# Mutating a minibinder against a BrnT family toxin

The target is a BrnT family toxin from Burkholderiales.

Target sequence: MPIWDEPKRRENIRKHGYDFPGCERIFDGPVWVYEDKRVAYGELRLCAVGWFQGQVMHMTYTEREDDFQVISLREAEKYEVSKFFQEVPY

Starting binder sequence: QPPMSEEEIERQSENVFRTGIKIGMSPDEAERMKERIAAAAEEGGFTLSQFLNYASAYFRAFLERLRQ

Backbone model:
């Protein structure tokens, strides 16, 4: 079950045009997950690249016990799309 | 999962076109790919998952050719 900070949700809509409800469906199909090394210590932040709403999307999130917290959701950039297709087997 | 409607196939095929452009396909190449995938989906009665898997194979093949 995804959770989020409401200011972050509004910012994501403003910046990227995507809302957070339903973001968990990115995990319904193939996904490339990697650790976001750019963030502060003490909390594991992950990036998921996968199909969402017919597009290859990039989601930044952190795992919680039984949930995850979505931090950003946007269209994947060219290099991320290319990497996704190389990393995910079929 | 139910088979995709014609409207959904068209919508998702346009997204596939945009993805092809993003990774470096020419407009002509992306259009041909879009048309072939849409036709296969219509004939085969694809679910969305089948559609996306089929499209992913095209993208992977394209990217492999670029590396050669």
């Amino acid at each position: 079950m995804p959770i989020w900070d409401e200011p972050k949700r509004r910012e994501n809509i403003r910046k990227h045009g995507y809302d957070f409800p339903g973001c968990e469906r990115i995990f319904d199909g193939p996904v490339w997950v990697y650790e976001d090394k750019r963030v502060a210590y003490g909390e594991l932040r992950l990036c998921a690249v996968g199909w969402f709403q017919g597009q290859v999307m990039h989601m930044t999130y952190t795992e919680r016990e039984d949930d995850f917290q979505v931090i950003s959701l946007r269209e994947a950039e060219k290099y991320e799309v290319s990497k996704f297709f190389q990393e995910v087997p079929y | 999962q139910p088979p995709m409607s014609e409207e959904e196939i068209e919508r998702q095929s346009e997204n596939v076109f945009r993805t092809g452009i993003k990774i470096g396909m020419s407009p002509d190449e992306a259009e041909r790919m879009k048309e072939r995938i849409a036709a296969a989906a219509e004939e085969g009665g694809f679910t969305l998952s089948q559609f996306l898997n089929y499209a992913s194979a095209y993208f992977r093949a394209f990217l492999e050719r670029l590396r050669q």

Every structure and every change in binding described here comes from prediction, not measurement.

## Around the target's Trp51

Does mutating binder threonine 19 to isoleucine and isoleucine 23 to glutamine make it stickier to the target?

Yes, it is predicted to be stickier. In the first helix, Thr19 only grazed the target, whereas the larger, nonpolar Ile19 rests against target Trp51, Gln55 and Phe85. Gln23 keeps the contact with target Val81 and adds a hydrogen bond to Ser82. Either mutation could be responsible. This mutant becomes the reference, the best design so far, on which the next mutants are built.

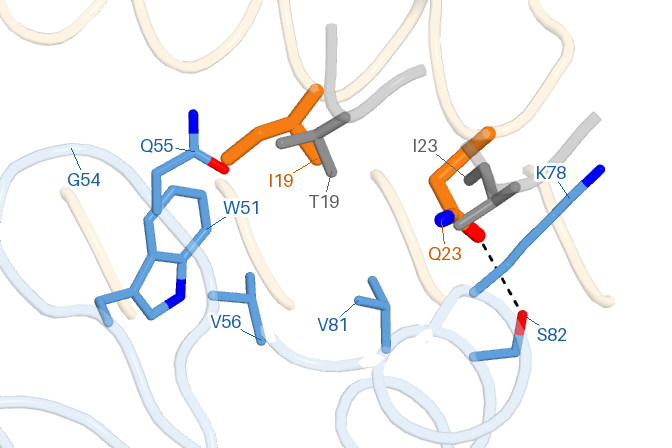
Threonine 19 to isoleucine and isoleucine 23 to glutamine near target Trp51, Val81 and Ser82, with old side chains gray, new ones orange and target residues blue. In every panel, a dashed line is a polar contact in that particular model; the text follows the consensus of the predictions, so the two can differ.

Should mutating leucine 52 to phenylalanine and phenylalanine 59 to isoleucine leave binding intact, or change it?

The prediction is a change for the worse. In the binder's third helix, Leu52 lay against target Pro30 and Trp51, and Phe59 against Trp51 and Phe85. The mutant has no reliable placement on the target. Both replacements are hydrophobic, so shape may matter at one or both sites.

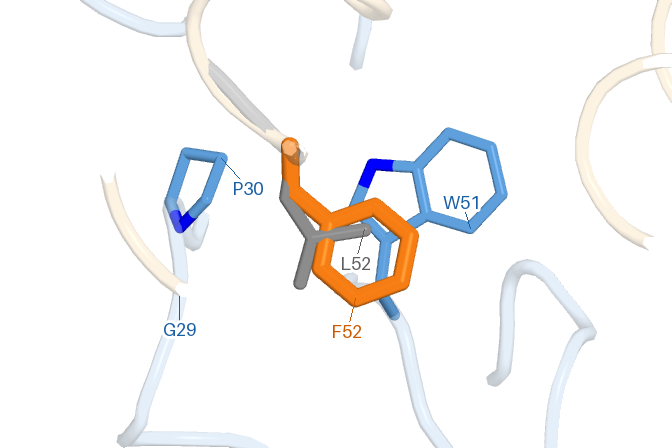
Leucine 52 to phenylalanine beside target Gly29, Pro30 and Trp51.

What is the expected outcome of serine 56 to glutamine?

Probably much weaker binding. Ser56, in the third helix, hydrogen-bonded to target Trp51 and touched Phe85. No dependable complex emerges with glutamine, whose longer side chain may not fit beside these rings.

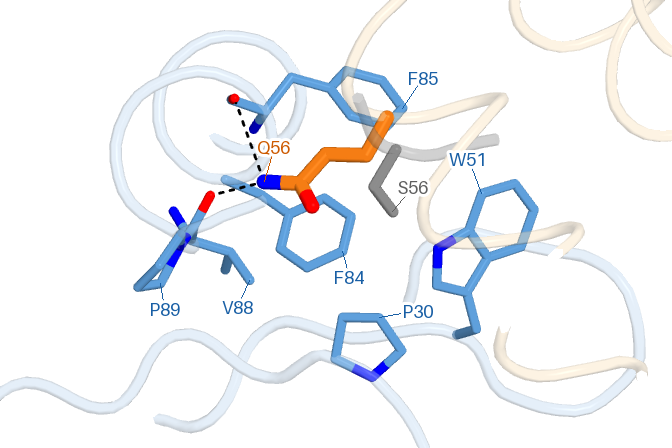
Serine 56 to glutamine near target Trp51, Phe84 and Phe85.

Compared with the reference, does serine 56 to glycine improve binding?

Yes, predicted binding improves. Gly56 gives up the hydrogen bond to target Trp51 and only brushes Phe85. The binder shifts, bringing its Gln12 and Asn15 onto Trp51 as its Val16 moves off. Room to settle seems to be worth more than the serine's bond. This mutant is the new reference.

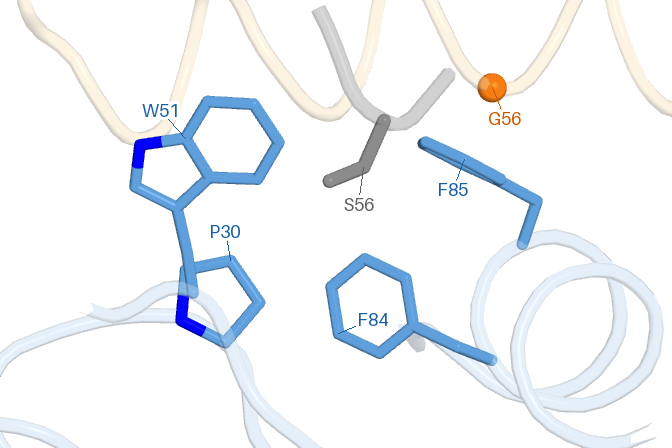
Serine 56 to glycine near target Pro30, Trp51 and Phe85.

Is leucine 52 to glutamate predicted to make the binder stickier?

No, far less sticky. Leu52 covered target Pro30 and Trp51, and the mutant finds no convincing position. In this setting, a charge may be costly against those largely nonpolar side chains.

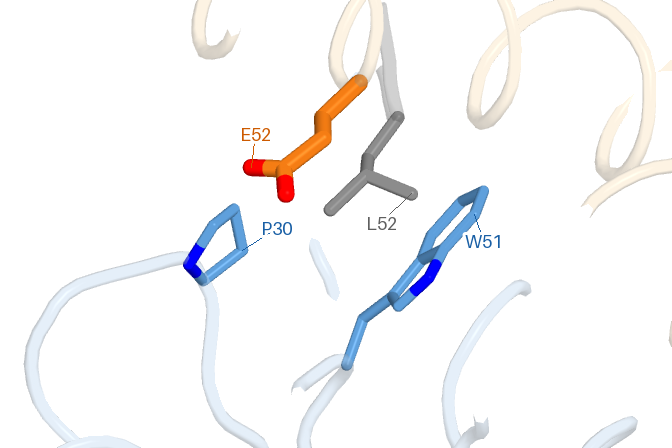
Leucine 52 to glutamate beside target Pro30 and Trp51.

Should serine 49 to methionine together with leucine 52 to glutamate preserve binding, or alter it?

They are expected to alter it, much for the worse. Ser49, about a turn before Leu52, only skimmed target Gly29 and Pro30. The complex is again uncertain. Glu52 alone did the same, so all we learn about methionine is that it provides no rescue.

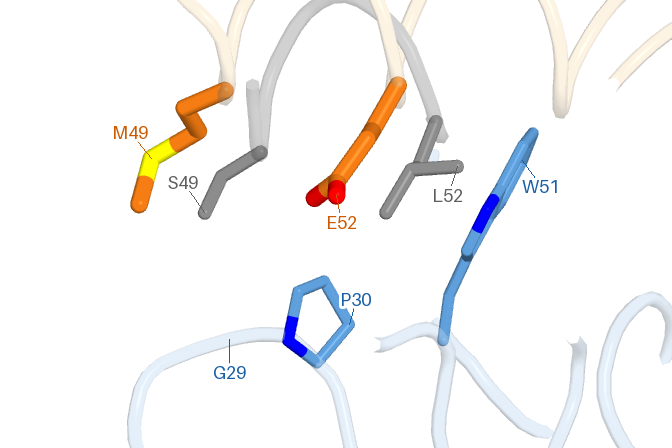
Serine 49 to methionine and leucine 52 to glutamate near target Gly29, Pro30 and Trp51.

## Along the binder's first and third helices

What binding outcome is expected from tyrosine 58 to glutamate?

Probably diminished binding. Neither side chain at this third-helix position keeps contact with the target, and binder Arg60 even gains contact with target Tyr90, so the contacts do not explain the decline. The tyrosine may support the binder's own fold.

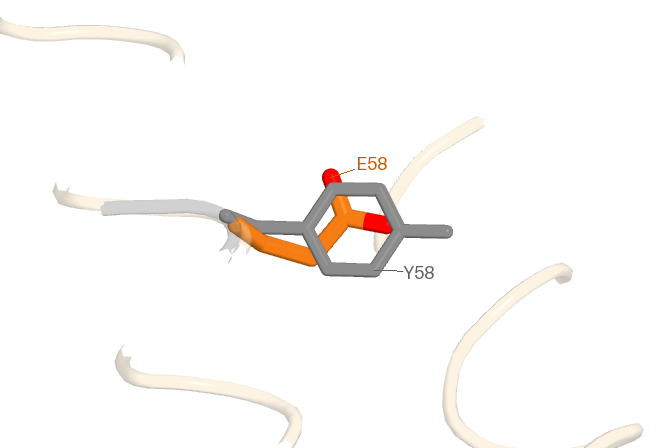
Tyrosine 58 to glutamate, with no target residue close enough to draw.

Does the valine 16 to lysine mutant bind better than the reference?

No, predicted binding declines sharply. Val16, in the first helix, had only glancing contact with target Trp51, yet the mutant cannot be placed reliably. A long, charged side chain may be hard to accommodate so near that ring.

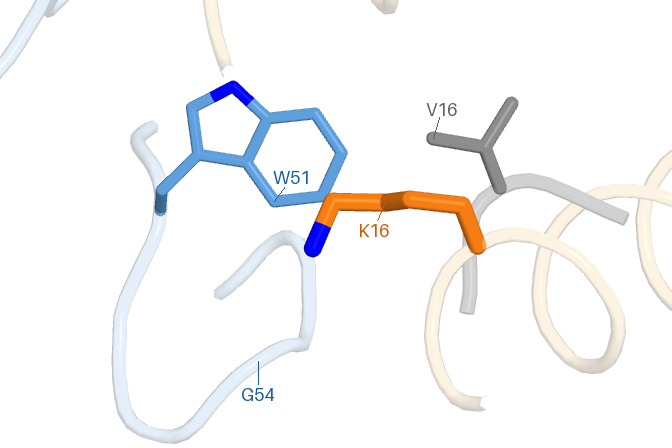
Valine 16 to lysine near target Trp51 and Gly54.

Do glutamine 23 to isoleucine and leucine 52 to glutamate together make the binder stickier?

Yes, the pair is predicted to be stickier. The restored Ile23 keeps target Val81 but gives up glutamine's hydrogen bonds to Ser82 and the Lys78 backbone. The binder shifts, and Glu52 lies against target Trp51 while hydrogen-bonding to the Gly54 backbone. Binder Lys22 also regains the target's Ala76 backbone.

Glu52 fared very badly alongside Gln23, so its effect depends on position 23. Perhaps isoleucine permits a placement in which the glutamate finds a polar partner. Both mutations enter the reference.

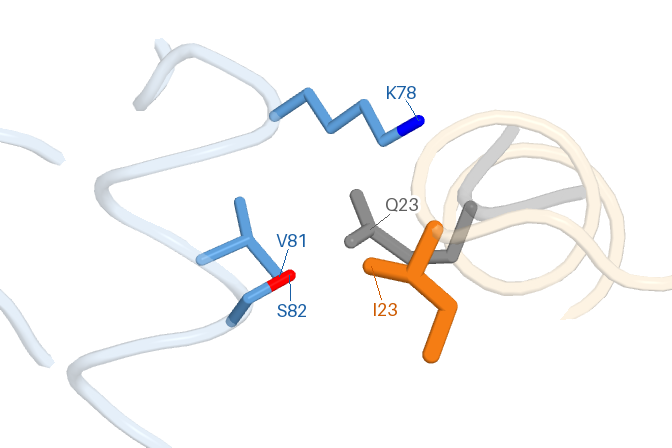
Glutamine 23 to isoleucine near target Lys78, Val81 and Ser82.

Should leucine 63 to asparagine with arginine 67 to lysine leave binding as it is, or change it?

The prediction is a change for the worse. Late in the third helix, Leu63 nestled against target Ser82 and Gln86. Asn63 instead hydrogen-bonds to the Ser82 backbone, and Lys67 meets Gln86 more closely than arginine did. Losing leucine's nonpolar surface may outweigh these gains, though neither mutation is tested alone.

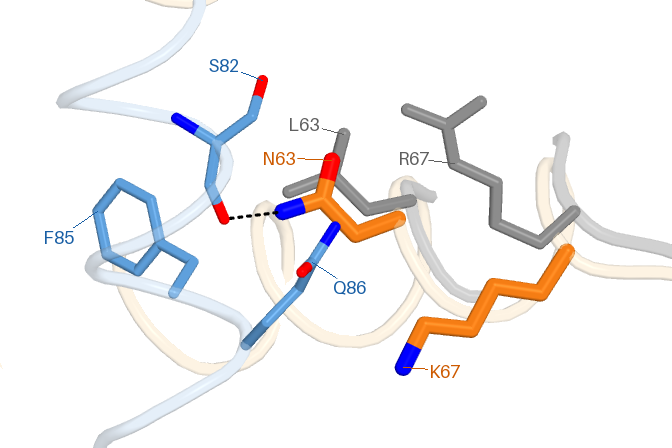
Leucine 63 to asparagine and arginine 67 to lysine near target Ser82, Phe85 and Gln86.

What should we expect from glycine 56 to glutamate with arginine 67 to glutamate?

Probably greatly diminished binding. Glu56 hydrogen-bonds to target Trp51 and presses against Phe85, which glycine only brushed, while position 67 still just grazes Gln86. The added contacts do not account for the loss. Crowding or a buried charge at 56 would fit the earlier glutamine result, but Glu67 may contribute.

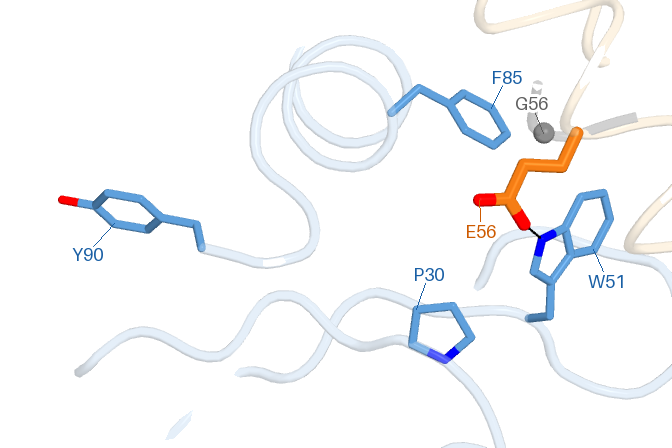
Glycine 56 to glutamate near target Trp51, Phe85 and Tyr90.

Against the reference, do isoleucine 19 to phenylalanine and lysine 22 to valine improve binding?

No, predicted binding falls steeply. Ile19 sat on target Trp51, while Lys22 formed a salt bridge with Glu75, hydrogen-bonded to the Ala76 backbone and lay along Lys78. No trustworthy arrangement emerges for the mutant. Phenylalanine may be too bulky, and valine cannot supply lysine's polar interactions; either could do the damage.

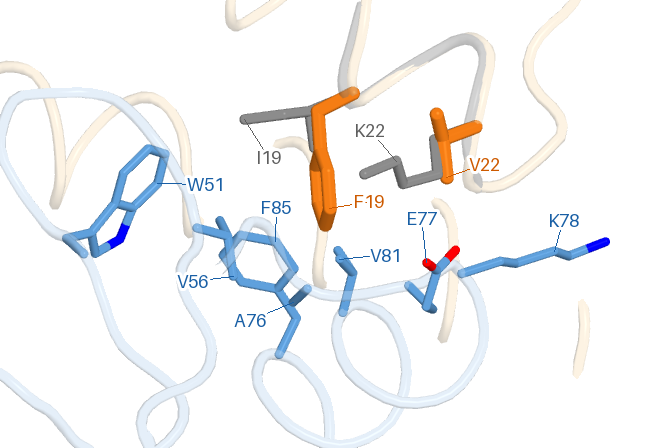
Isoleucine 19 to phenylalanine and lysine 22 to valine, laid onto the earlier design's pose near target Trp51, Ala76 and Lys78.

## The target's Gly54 turn and the interface edges

Does glutamine 12 to threonine make the binder stickier?

Yes, stickier according to the prediction. Early in the first helix, Gln12 only skimmed target Gln53 and Gly54, whereas Thr12 fits against Gly54. Binder Glu52 also closes on Gly54, and Ile19 reaches target Val56, although binder Asn15 trades its hydrogen bond to target Gln55 for simple contact. A compact side chain seems to suit this turn. The reference now includes Thr12.

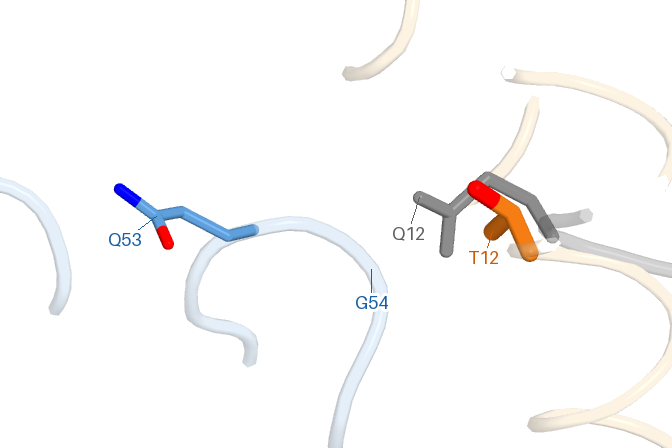
Glutamine 12 to threonine beside target Gln53 and Gly54.

Should arginine 60 to lysine keep binding intact, or change it?

Predicted binding stays essentially intact. In the third helix, Arg60 hydrogen-bonded to the target's Val88 backbone and leaned on Tyr90. Lysine does the same and also bonds to the Phe85 and Gln86 backbone. Either long, positive side chain appears to suit these backbone oxygens. The reference keeps arginine.

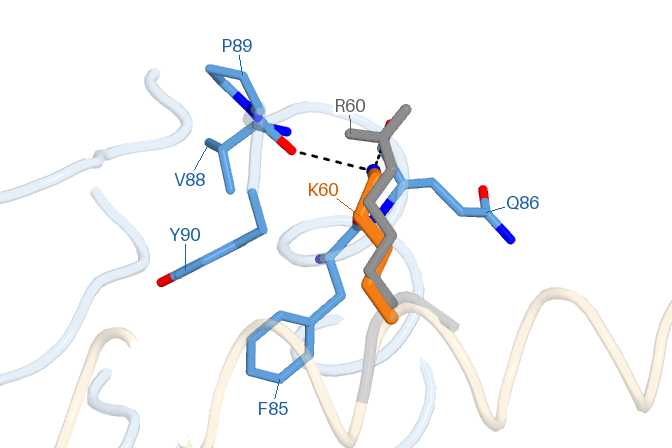
Arginine 60 to lysine near target Phe85, Gln86, Val88 and Tyr90.

What is the likely outcome of glutamate 52 to leucine with phenylalanine 59 to tyrosine?

Much weaker binding is predicted. Leu52 keeps target Trp51 but loses Gly54, including the backbone hydrogen bond. Binder Thr12 also leaves Gly54, and Leu48 leaves target Gln53. Tyr59 touches target Trp51 and Phe85 as phenylalanine did. A looser hold on the turn is a plausible cause, but leucine served in earlier references, and tyrosine's added hydroxyl could also be costly.

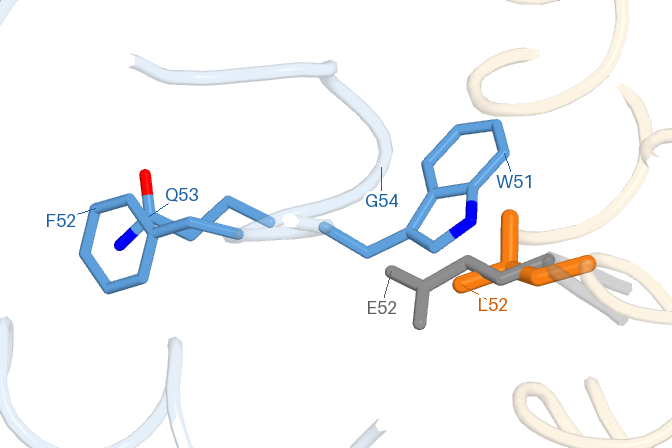
Glutamate 52 to leucine near target Trp51, Gln53 and Gly54.

Does combining arginine 60 to lysine with arginine 67 to alanine improve on the reference?

No, predicted binding is on a par. Lys60 repeats its bonds to the target backbone, and Ala67 drops arginine's faint contact with target Gln86. Since Lys60 alone was also neutral, Arg67 seems to contribute little. Neither mutation is kept.

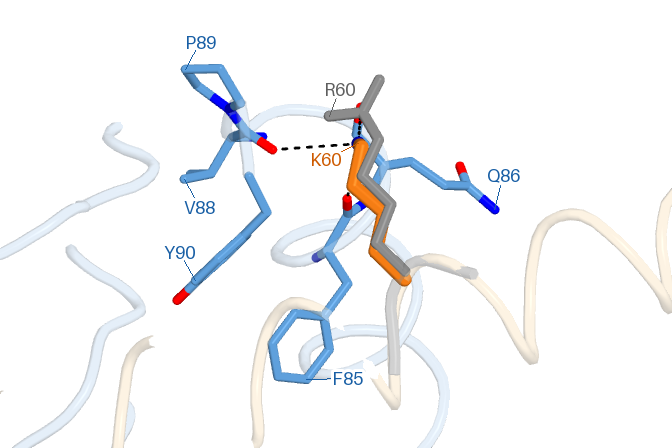
Arginine 60 to lysine beside target Phe85, Gln86, Val88 and Tyr90.

Does asparagine 53 to aspartate make the binder any stickier?

No, it is predicted to be about equally sticky. Asn53, in the third helix, lightly touched target Pro30 and Tyr90, and aspartate just grazes Tyr90. So marginal a contact apparently tolerates a charge. The reference is unchanged.

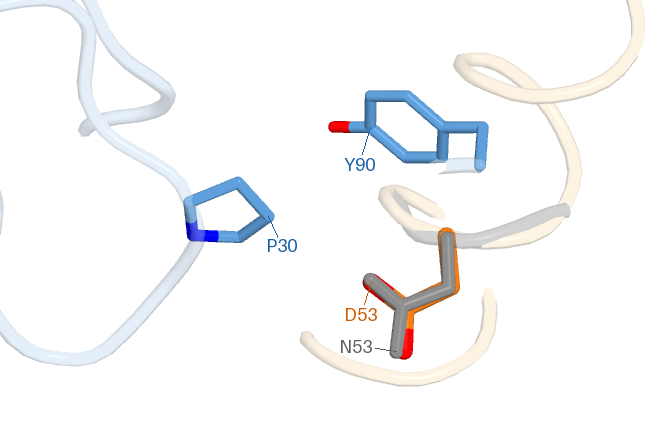
Asparagine 53 to aspartate near target Pro30 and Tyr90.

Should lysine 22 to glutamate leave binding intact, or change it?

It is expected to change it for the worse. In this reference, Lys22 hydrogen-bonds to the target's Ala76 backbone and lies along Glu77 and Lys78. Glu22 only brushes Lys78 and Val81. It cannot donate a hydrogen bond to a backbone oxygen, and the target's Glu75 and Glu77 may repel it.

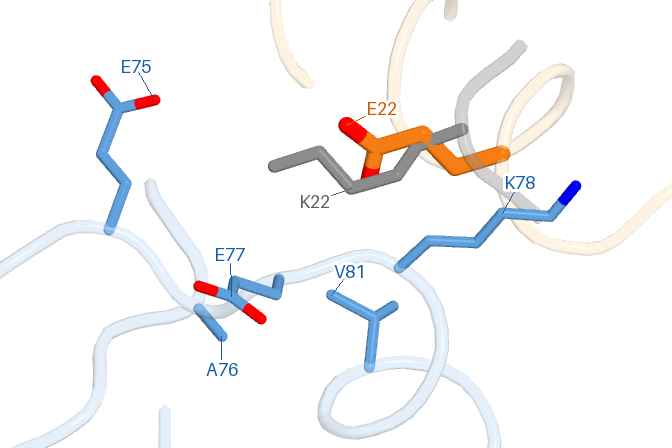
Lysine 22 to glutamate near target Glu75, Ala76, Glu77 and Lys78.

What is the expected effect of glutamine 1 to methionine?

Probably unchanged binding. Gln1, at the tip of the binder's opening loop, scarcely reached target Arg25, and methionine makes no lasting contact. There seems to be little to lose here, and the reference keeps glutamine.

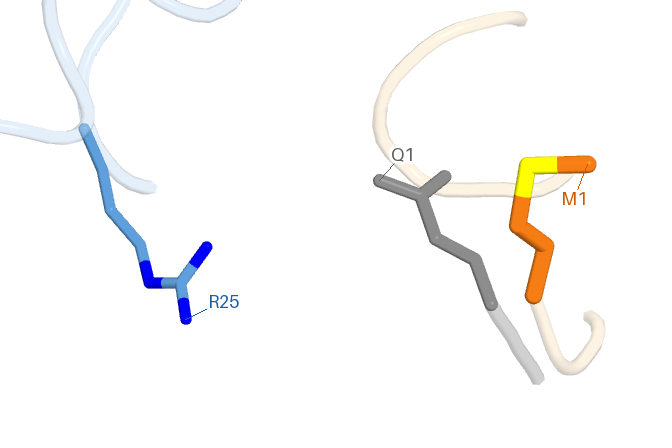
Glutamine 1 to methionine near target Arg25.

## What this target wants from a binder

The best design is the reference that gained Thr12. It also carries Ile19, Glu52 and Gly56, with position 23 back to isoleucine. Its modelled interface is confident, and it is predicted to bind far better than the starting design.

Final binder sequence: QPPMSEEEIERTSENVFRIGIKIGMSPDEAERMKERIAAAAEEGGFTLSQFENYAGAYFRAFLERLRQ

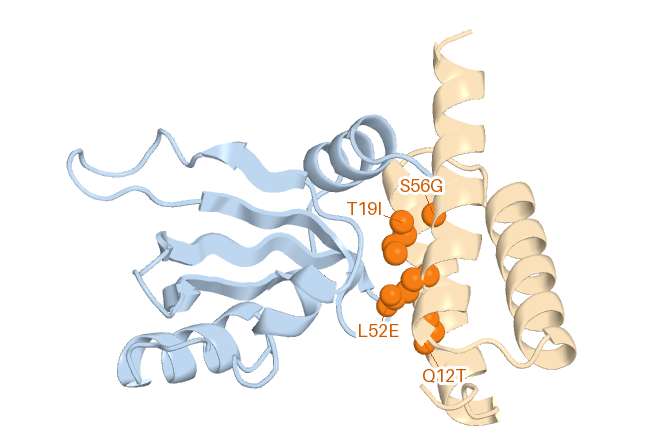
The final complex, with the target pale blue, the binder pale orange and side chains that differ from the start as orange spheres.

The predictions favor nonpolar cover for the target's Trp51, supplied by binder Ile19, Ala55 and Phe59, with Phe59 also meeting target Phe85. Nearby, binder position 56 does best with no side chain. Binder Ile23 and Leu63 extend the nonpolar contact to target Val81 and Ser82.

At the target's Gly54 turn, the predictions favor a compact Thr12, a backbone hydrogen bond from Asn15, and Glu52, provided it comes with Ile23. At the edges they favor long, positive side chains: binder Arg18 for target Glu75, Lys22 for the Ala76 backbone, and arginine or lysine at 60 for the Val88 backbone and Tyr90.

They argue against long side chains at binder position 56, lysine at 16, glutamate at 22 or 58, and Glu52 paired with Gln23. Replacing Phe59 or Leu63 also looks risky, though each was changed only alongside another mutation. Binder positions 1, 53 and 67 appear more forgiving. Extra hydrogen bonds do not by themselves bring better predicted binding, and a close fit around the target's Trp51 and Gly54 seems to count for more.